A tyrosine in a loop of the target lay at the edge of a largely helical binding surface, where hydrophobic side chains were bordered by charged ones. The target was the DNA modification system-associated small protein from Bacillota, possibly a single domain of it.

Target sequence: MTERKNLDELLSVLEKVRSEKYSDVPEELIRQIAYAQYDNQDDRQQARSKTMSLIAEYMNRLNNREG

The starting design was a 92-residue minibinder: SIKALKKLYKHIADIFAERIKKNKKARKIWKKKVKKAKKKFKKAKKKGASGGEIKKAELEHLDNIDYYESIKRQIPMMKNIRDEMLEWAAAA

Co-folded model of the target and the binder:
């Protein structure tokens, strides 16, 4: 099973799109969202909840003053 | 801010929408690759090629199927992400 390699390819293409047009969205956030959805394919509510948490954590970091 | 959050949701949705377009194009390409590999496998068997050649053609066909199915499965997953982000942008 080459699921991990297929996910890595998906992430590579997502990063190209992100970096070209949407550089305001961090690479790590897109990667984490993709992992959350991929790892939770069988549980849509958990995938949604994890994705929401990742975005909330990112927004909280933007409001914090840590360098 | 609410504006920054809405913008983030919309931009994430757009990233995945662009990837969906790329997967749809790849789906067409790999559907053809699956068909080509199937014909190559059938031809090798019909002409009585060596067992090694037949096995190589079979493995190539199976690999193409696996990748093609992966490309297809990714589309609904990414559509779910895109739609969730747009839903959240509207609700914010």
């Amino acid at each position: 099973m080459t699921e991990r390699k297929n996910l890595d390819e998906l992430l590579s293409v997502l990063e190209k799109v992100r970096s070209e047009k949407y550089s305001d969205v961090p690479e790590e956030l897109i990667r984490q969202i993709a992992y959350a959805q991929y790892d939770n394919q069988d549980d849509r509510q958990q995938a949604r909840s994890k994705t929401m948490s990742l975005i909330a954590e990112y927004m909280n970091r933007l409001n914090n003053r840590e360098g | 801010s609410i504006k920054a959050l809405k913008k983030l949701y919309k931009h994430i949705a757009d990233i995945f929408a662009e990837r969906i377009k790329k997967n749809k194009k790849a789906r067409k390409i790999w559907k053809k690759k699956v068909k080509k590999a199937k014909k190559k496998f059938k031809k090798a068997k019909k002409k009585g090629a060596s067992g090694g050649e037949i096995k190589k053609a079979e493995l190539e066909h199976l690999d193409n199927i696996d990748y093609y199915e992966s490309i297809k499965r990714q589309i609904p997953m990414m559509k779910n992400i895109r739609d969730e982000m747009l839903e959240w942008a509207a609700a914010a």

The binder's first helix lay against that tyrosine, Y22, and hydrophobic target residues including V25, I30 and M59. Its second helix stretched from target E3 and N6 to R48 and I55. All structures and changes in binding described here came from computation, not measurement. Each variant was built on, and compared with, the best design so far, called the reference.

The first replacement, A89->R, altered a second-helix alanine that had no lasting contact with the target. It left the binder's predicted hold tighter than that of the starting design, and the variant became the reference. The arginine found no consistent partner either, so the contacts did not explain the gain.

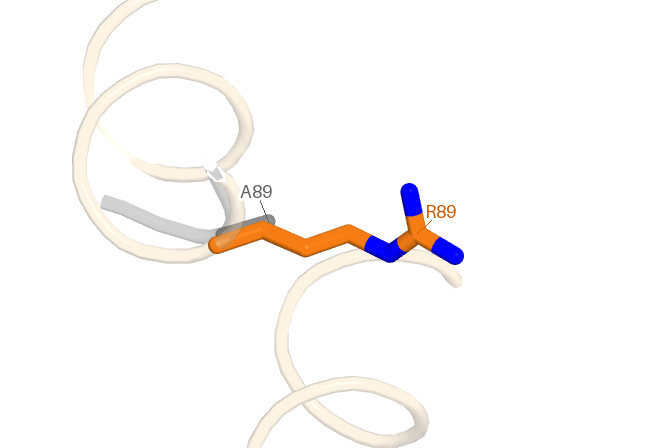
A89->R, with the old side chain gray and the new one orange; target residues, blue in close-ups, are too distant to appear here. The close-ups each come from a single predicted structure, whose polar contacts are dashed; some don't hold up in repeat predictions, and the text doesn't count them.

H11->S changed a first-helix histidine that rested against target Y22 and D24 and hydrogen-bonded to the latter. Carrying it, the modelled complex appeared less stable than the reference. Serine only grazed target Y22, D24 and V25, and was probably too short to preserve the histidine's interactions.

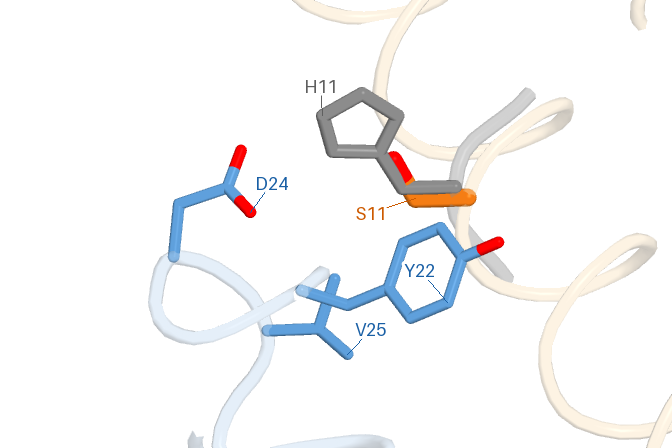
H11->S beside target Y22, D24 and V25.

Y67->R replaced a second-helix tyrosine that leaned on target E9 and hydrogen-bonded to it. The variant's predicted affinity came out about even with the reference, and, as with any tie, the reference stayed. Despite a charge suited to glutamate, the arginine only brushed target N6 and E9.

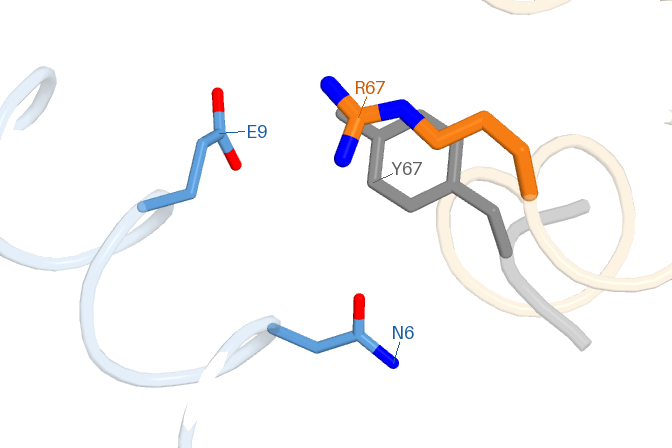
Y67->R beside target N6 and E9.

Y67->H put a smaller ring in place of the same partner of target E9. It produced computed binding equivalent to the reference. Histidine made only faint contact with target N6, suggesting that the tyrosine's hydrogen bond contributed little.

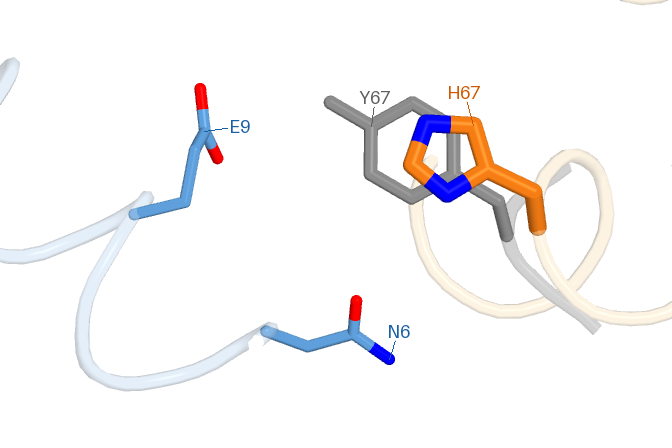
Y67->H with target N6 and E9.

E18->A shortened a first-helix glutamate that touched target V17 and formed a salt bridge with target K21. Computationally, this binder bound comparably to the reference. Alanine kept the valine contact but lost the bridge. Exposed salt bridges often add little, because water solvates the separated charges well.

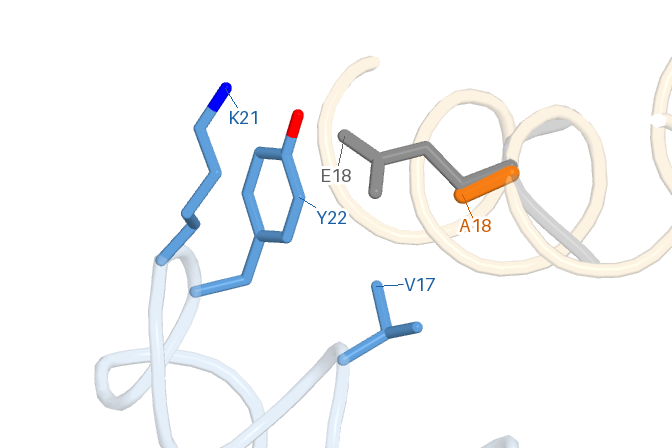
E18->A near target V17, K21 and Y22.

D14->G, F16->D and E87->A came together. Binder D14 had touched target Y22, F16 had nestled among target L14, I30 and I33, and E87 had paired with target R48. The replacements left the predicted hold far looser than the reference's, and the binder could not be placed reliably. Putting a carboxylate in a hydrophobic patch was a plausible cause, although glycine can also weaken a helix, and none of the three was tested alone.

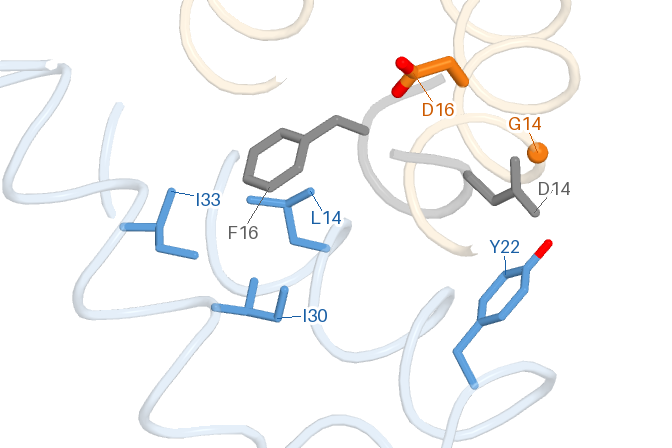
F16->D and D14->G, laid onto the reference pose, with target L14, Y22, I30 and I33.

The next variant combined K7->Q, E18->L and E84->L. Binder K7 had skimmed target D24, E18 had met target V17 and K21, and E84 had bridged to target R44 while lying against R48. The modelled complex appeared far less stable than the reference. With no dependable binding arrangement, there were no new contacts to interpret. Two leucines facing charged surroundings may have been costly, but the individual effects could not be separated.

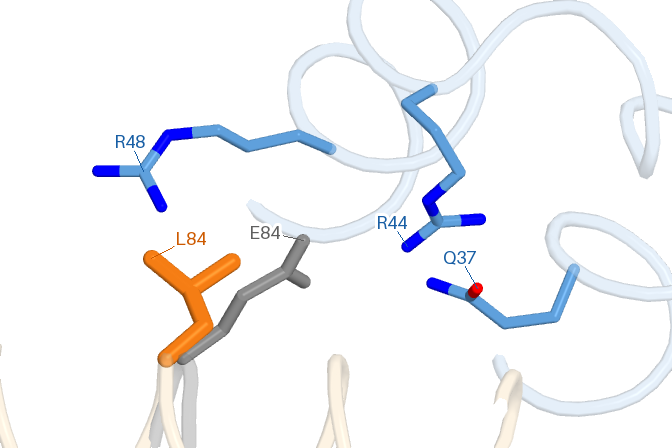
E84->L, laid onto the reference pose, with target Q37, R44 and R48.

N23->H changed a first-helix asparagine with no regular target partner. Predicted affinity came out ahead of the reference, and H23 was carried forward alongside R89. The histidine just reached target L10. Elsewhere, binder I12 shifted from target I55 toward V25, while binder R19 and K22 lost touch with target L10 and V13, respectively. The helix may have settled differently, though these contacts offered no clear explanation.

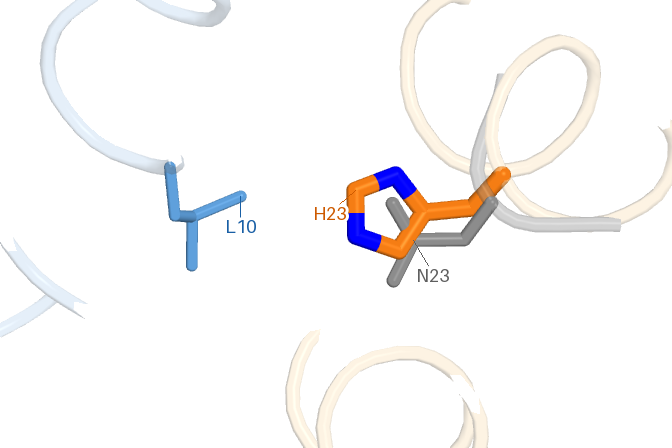
N23->H near target L10.

E18->Y, M78->F and I81->M were tried jointly. Binder E18 had contacted target V17 and K21, M78 had touched target L10, and I81 had sat against target I33 and Q37. Together they produced much looser predicted binding than the reference. The tyrosine kept only target V17, the phenylalanine had no steady partner, and the new methionine kept only target Q37. Binder L8, I15 and F16 each lost a hydrophobic partner too, suggesting a disturbed fit despite some new contacts.

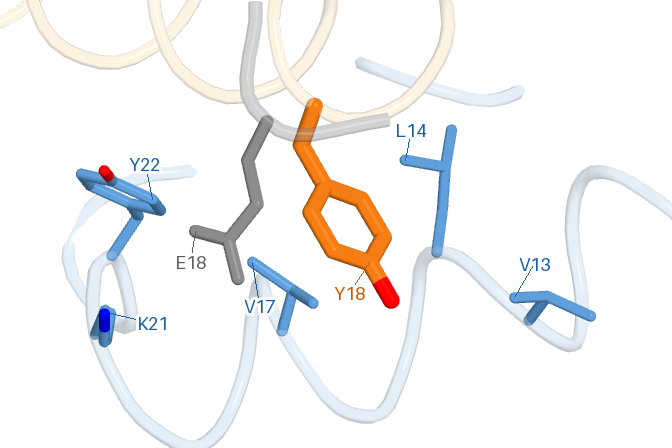
E18->Y with target V13, L14, V17, K21 and Y22.

H11->S was then made in the reference containing H23, where binder H11 still touched target Y22 and hydrogen-bonded to D24. Computationally, this variant bound comparably to the reference. Serine again made only glancing contact with the target loop. Since the same replacement had hurt earlier, the histidine's value apparently depended on the surrounding design.

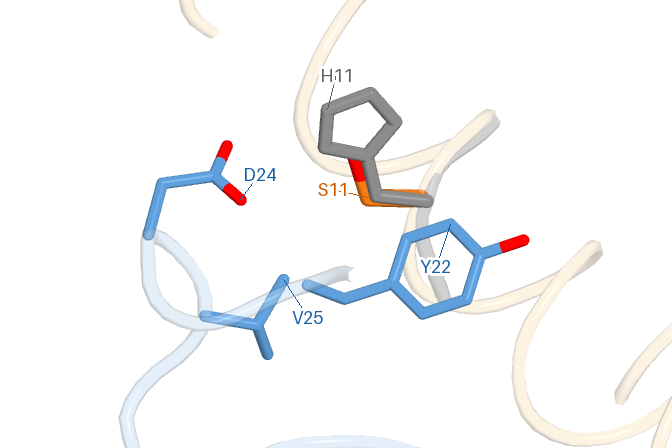
H11->S against target Y22, D24 and V25.

L8->F enlarged a first-helix leucine seated among target V25, L29, Y58 and M59. This single replacement left the predicted hold far looser than the reference's. Phenylalanine kept those neighbors and added target P26 and I55, while binder I12 traded target I30 for I55. The rigid ring probably crowded the pocket and displaced the helix: touching more residues need not mean fitting better.

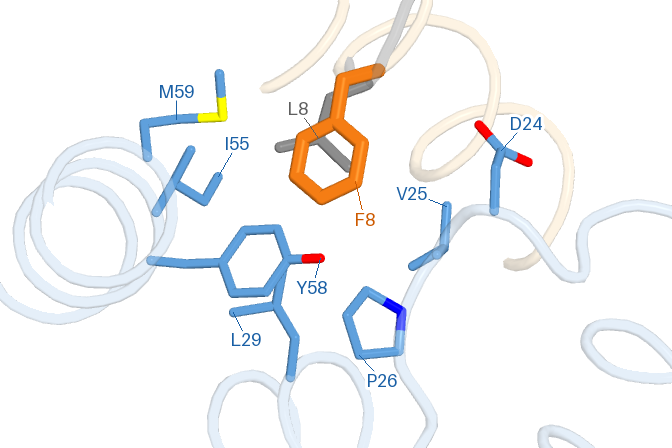
L8->F among target D24, V25, P26, L29, I55, Y58 and M59.

Y67->R was revisited in this reference, where the tyrosine only brushed target N6 and E9. The modelled complex appeared about as stable as the reference. Arginine now formed a salt bridge with target E9 but also approached the positive target K5, so attraction and repulsion may have cancelled.

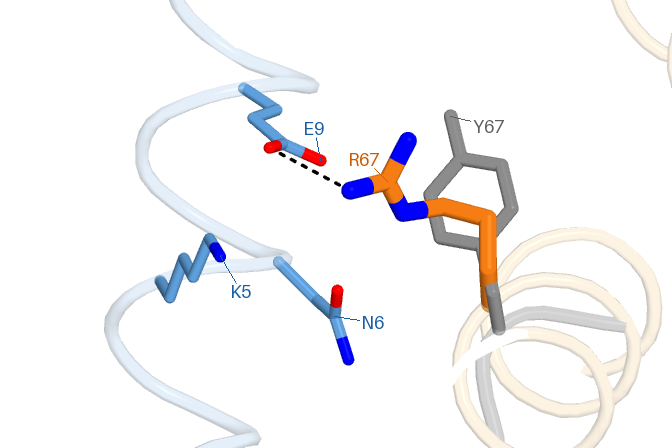
Y67->R with target K5, N6 and E9.

S70->A removed the hydroxyl from a second-helix serine that touched and hydrogen-bonded to target N6. Predicted affinity came out level with the reference. Alanine still rested against the asparagine, implying that the hydrogen bond was dispensable.

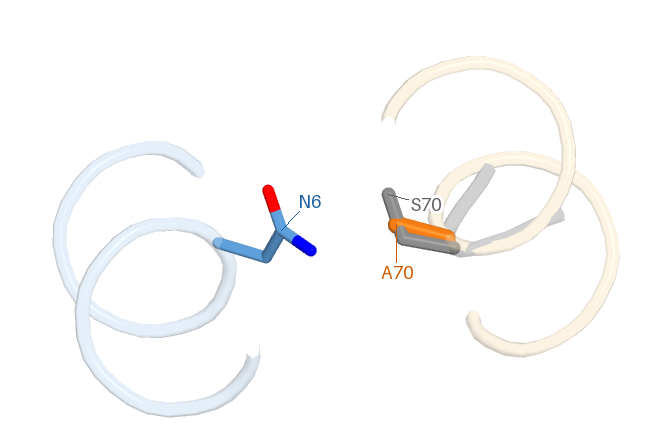
S70->A beside target N6.

L5->Y, H23->I and M85->W made up the next variant. On the binder's first helix, L5 had rested on target M59 and H23 had skimmed target L10; on the second, M85 had lain against target I55. The replacements produced far looser predicted binding than the reference. Tyrosine kept target M59, but neither the isoleucine nor the tryptophan found a lasting partner. Binder L8 also lost target L29, W88 lost target R48, and Q74 lost its hydrogen bond to the backbone of target N6, although binder I12, F16 and R19 gained contacts. The larger rings may have unsettled both helices, but no single replacement could be blamed.

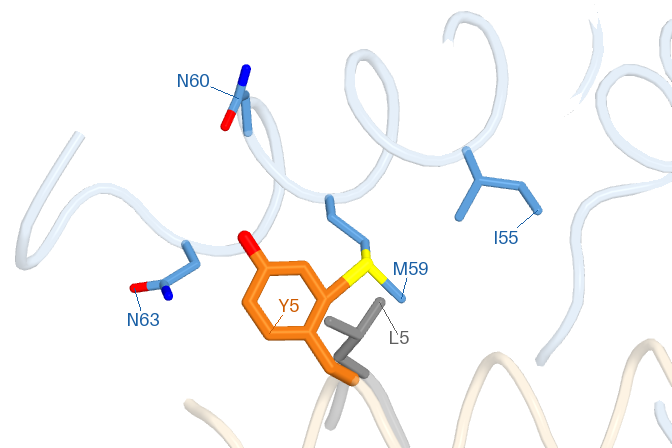
L5->Y with target I55, M59, N60 and N63.

A37->S added a hydroxyl at a first-helix position with no sustained target contact. Computationally, this binder bound comparably to the reference. Serine also stayed clear of the target, which likely explained the indifference.

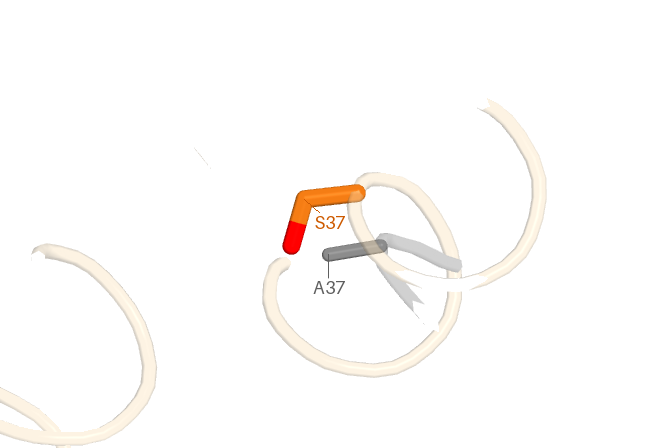
A37->S, with no target residue near enough to draw.

R19->Q, K42->E and Y67->R were introduced together. Binder R19 had lain against target V13 and L14, K42 had no stable target contact, and Y67 had grazed target N6 and E9. The three replacements left the predicted hold tighter than the reference's, and all were kept. Glutamine retained both hydrophobic neighbors, the glutamate remained off the interface, and the new arginine bridged to target E9. A neutral side chain may have suited the hydrophobic patch better, or the altered charge distribution may have helped. Y67->R alone had made no clear difference, and the other two were never isolated, so the credit belonged to the combination.

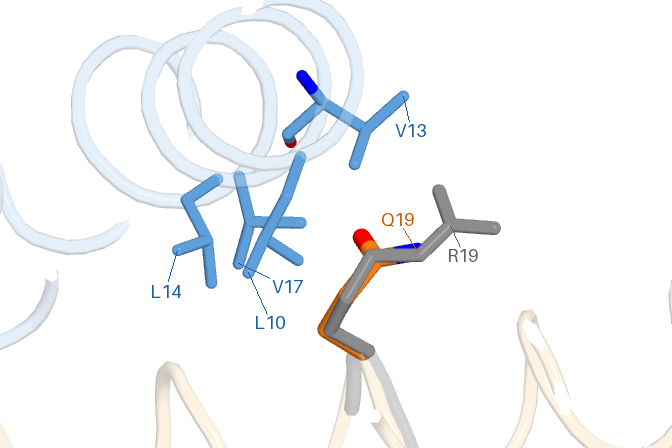
R19->Q with target L10, V13, L14 and V17.

I15->V trimmed a first-helix isoleucine surrounded by target V17, R18, Y22, V25 and I30. Carrying it, the modelled complex appeared about as stable as the reference. Valine no longer reached target V25 or I30, but its remaining packing apparently sufficed.

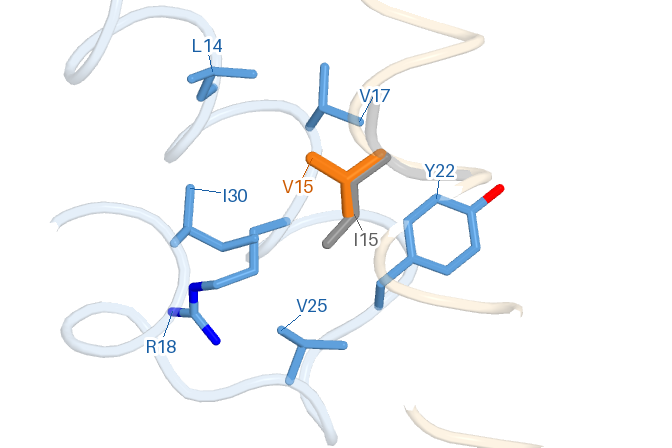
I15->V among target L14, V17, R18, Y22, V25 and I30.

E84->R reversed the charge of the second-helix glutamate that bridged to target R44 and lay against R48. The variant's predicted affinity came out about even with the reference. Arginine lost the bridge and sat against the like-charged target R48, but hydrogen-bonded to target Q37. That bond, and new contacts from binder M77 to target L10 and A34, may have compensated.

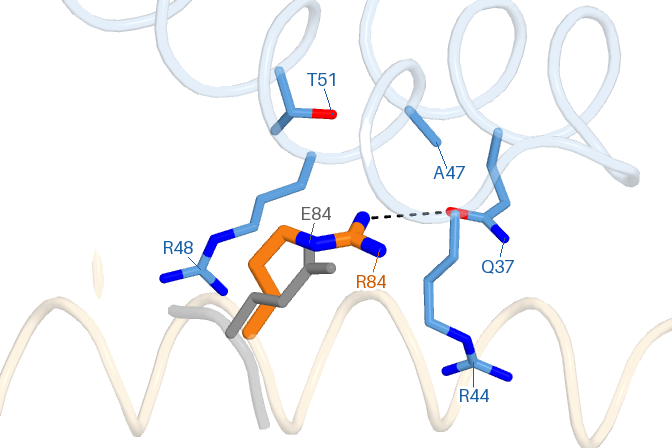
E84->R with target Q37, R44 and R48.

The best design overall carried R19->Q, N23->H, K42->E, Y67->R and A89->R. It was predicted to bind far better than the starting design, with a confidently modelled interface.

Final sequence: SIKALKKLYKHIADIFAEQIKKHKKARKIWKKKVKKAKKKFEKAKKKGASGGEIKKAELEHLDNIDRYESIKRQIPMMKNIRDEMLEWRAAA

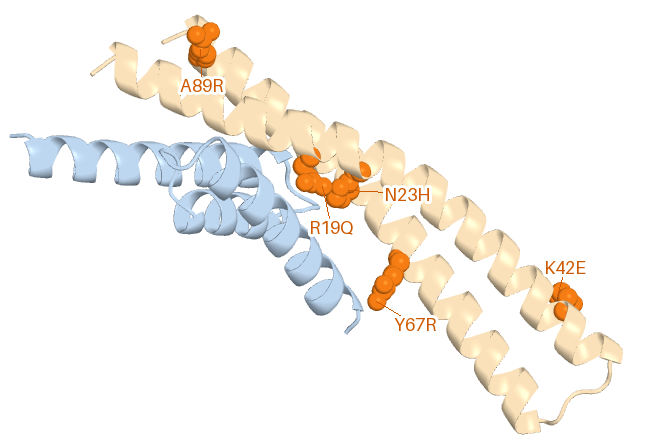
The final complex, with the target pale blue, the binder pale orange and side chains that differ from the start shown as orange spheres.

The predictions favored a binder that preserved a close hydrophobic fit. On its first helix, L5, L8, I12, I15 and F16 covered the target surface running from L14 through V25 and I30 to M59. On the second, I81, M85 and W88 met target I33, M52 and I55. Binder position 8 preferred leucine to phenylalanine, position 15 accepted isoleucine or valine, and histidine was the safer choice at position 11, beside target Y22 and D24.

The polar rim was more forgiving: binder positions 18, 67, 70 and 84 each tolerated a single replacement that removed a hydrogen bond or salt bridge. Predicted gains came at or beyond the edge of the interface, from binder R89, H23 and the combination of Q19, E42 and R67. The predictions argued against extra bulk at position 8 and, less certainly because the replacements came in groups, against charge at position 16, paired leucines at 18 and 84, and aromatic rings at 5, 78 and 85.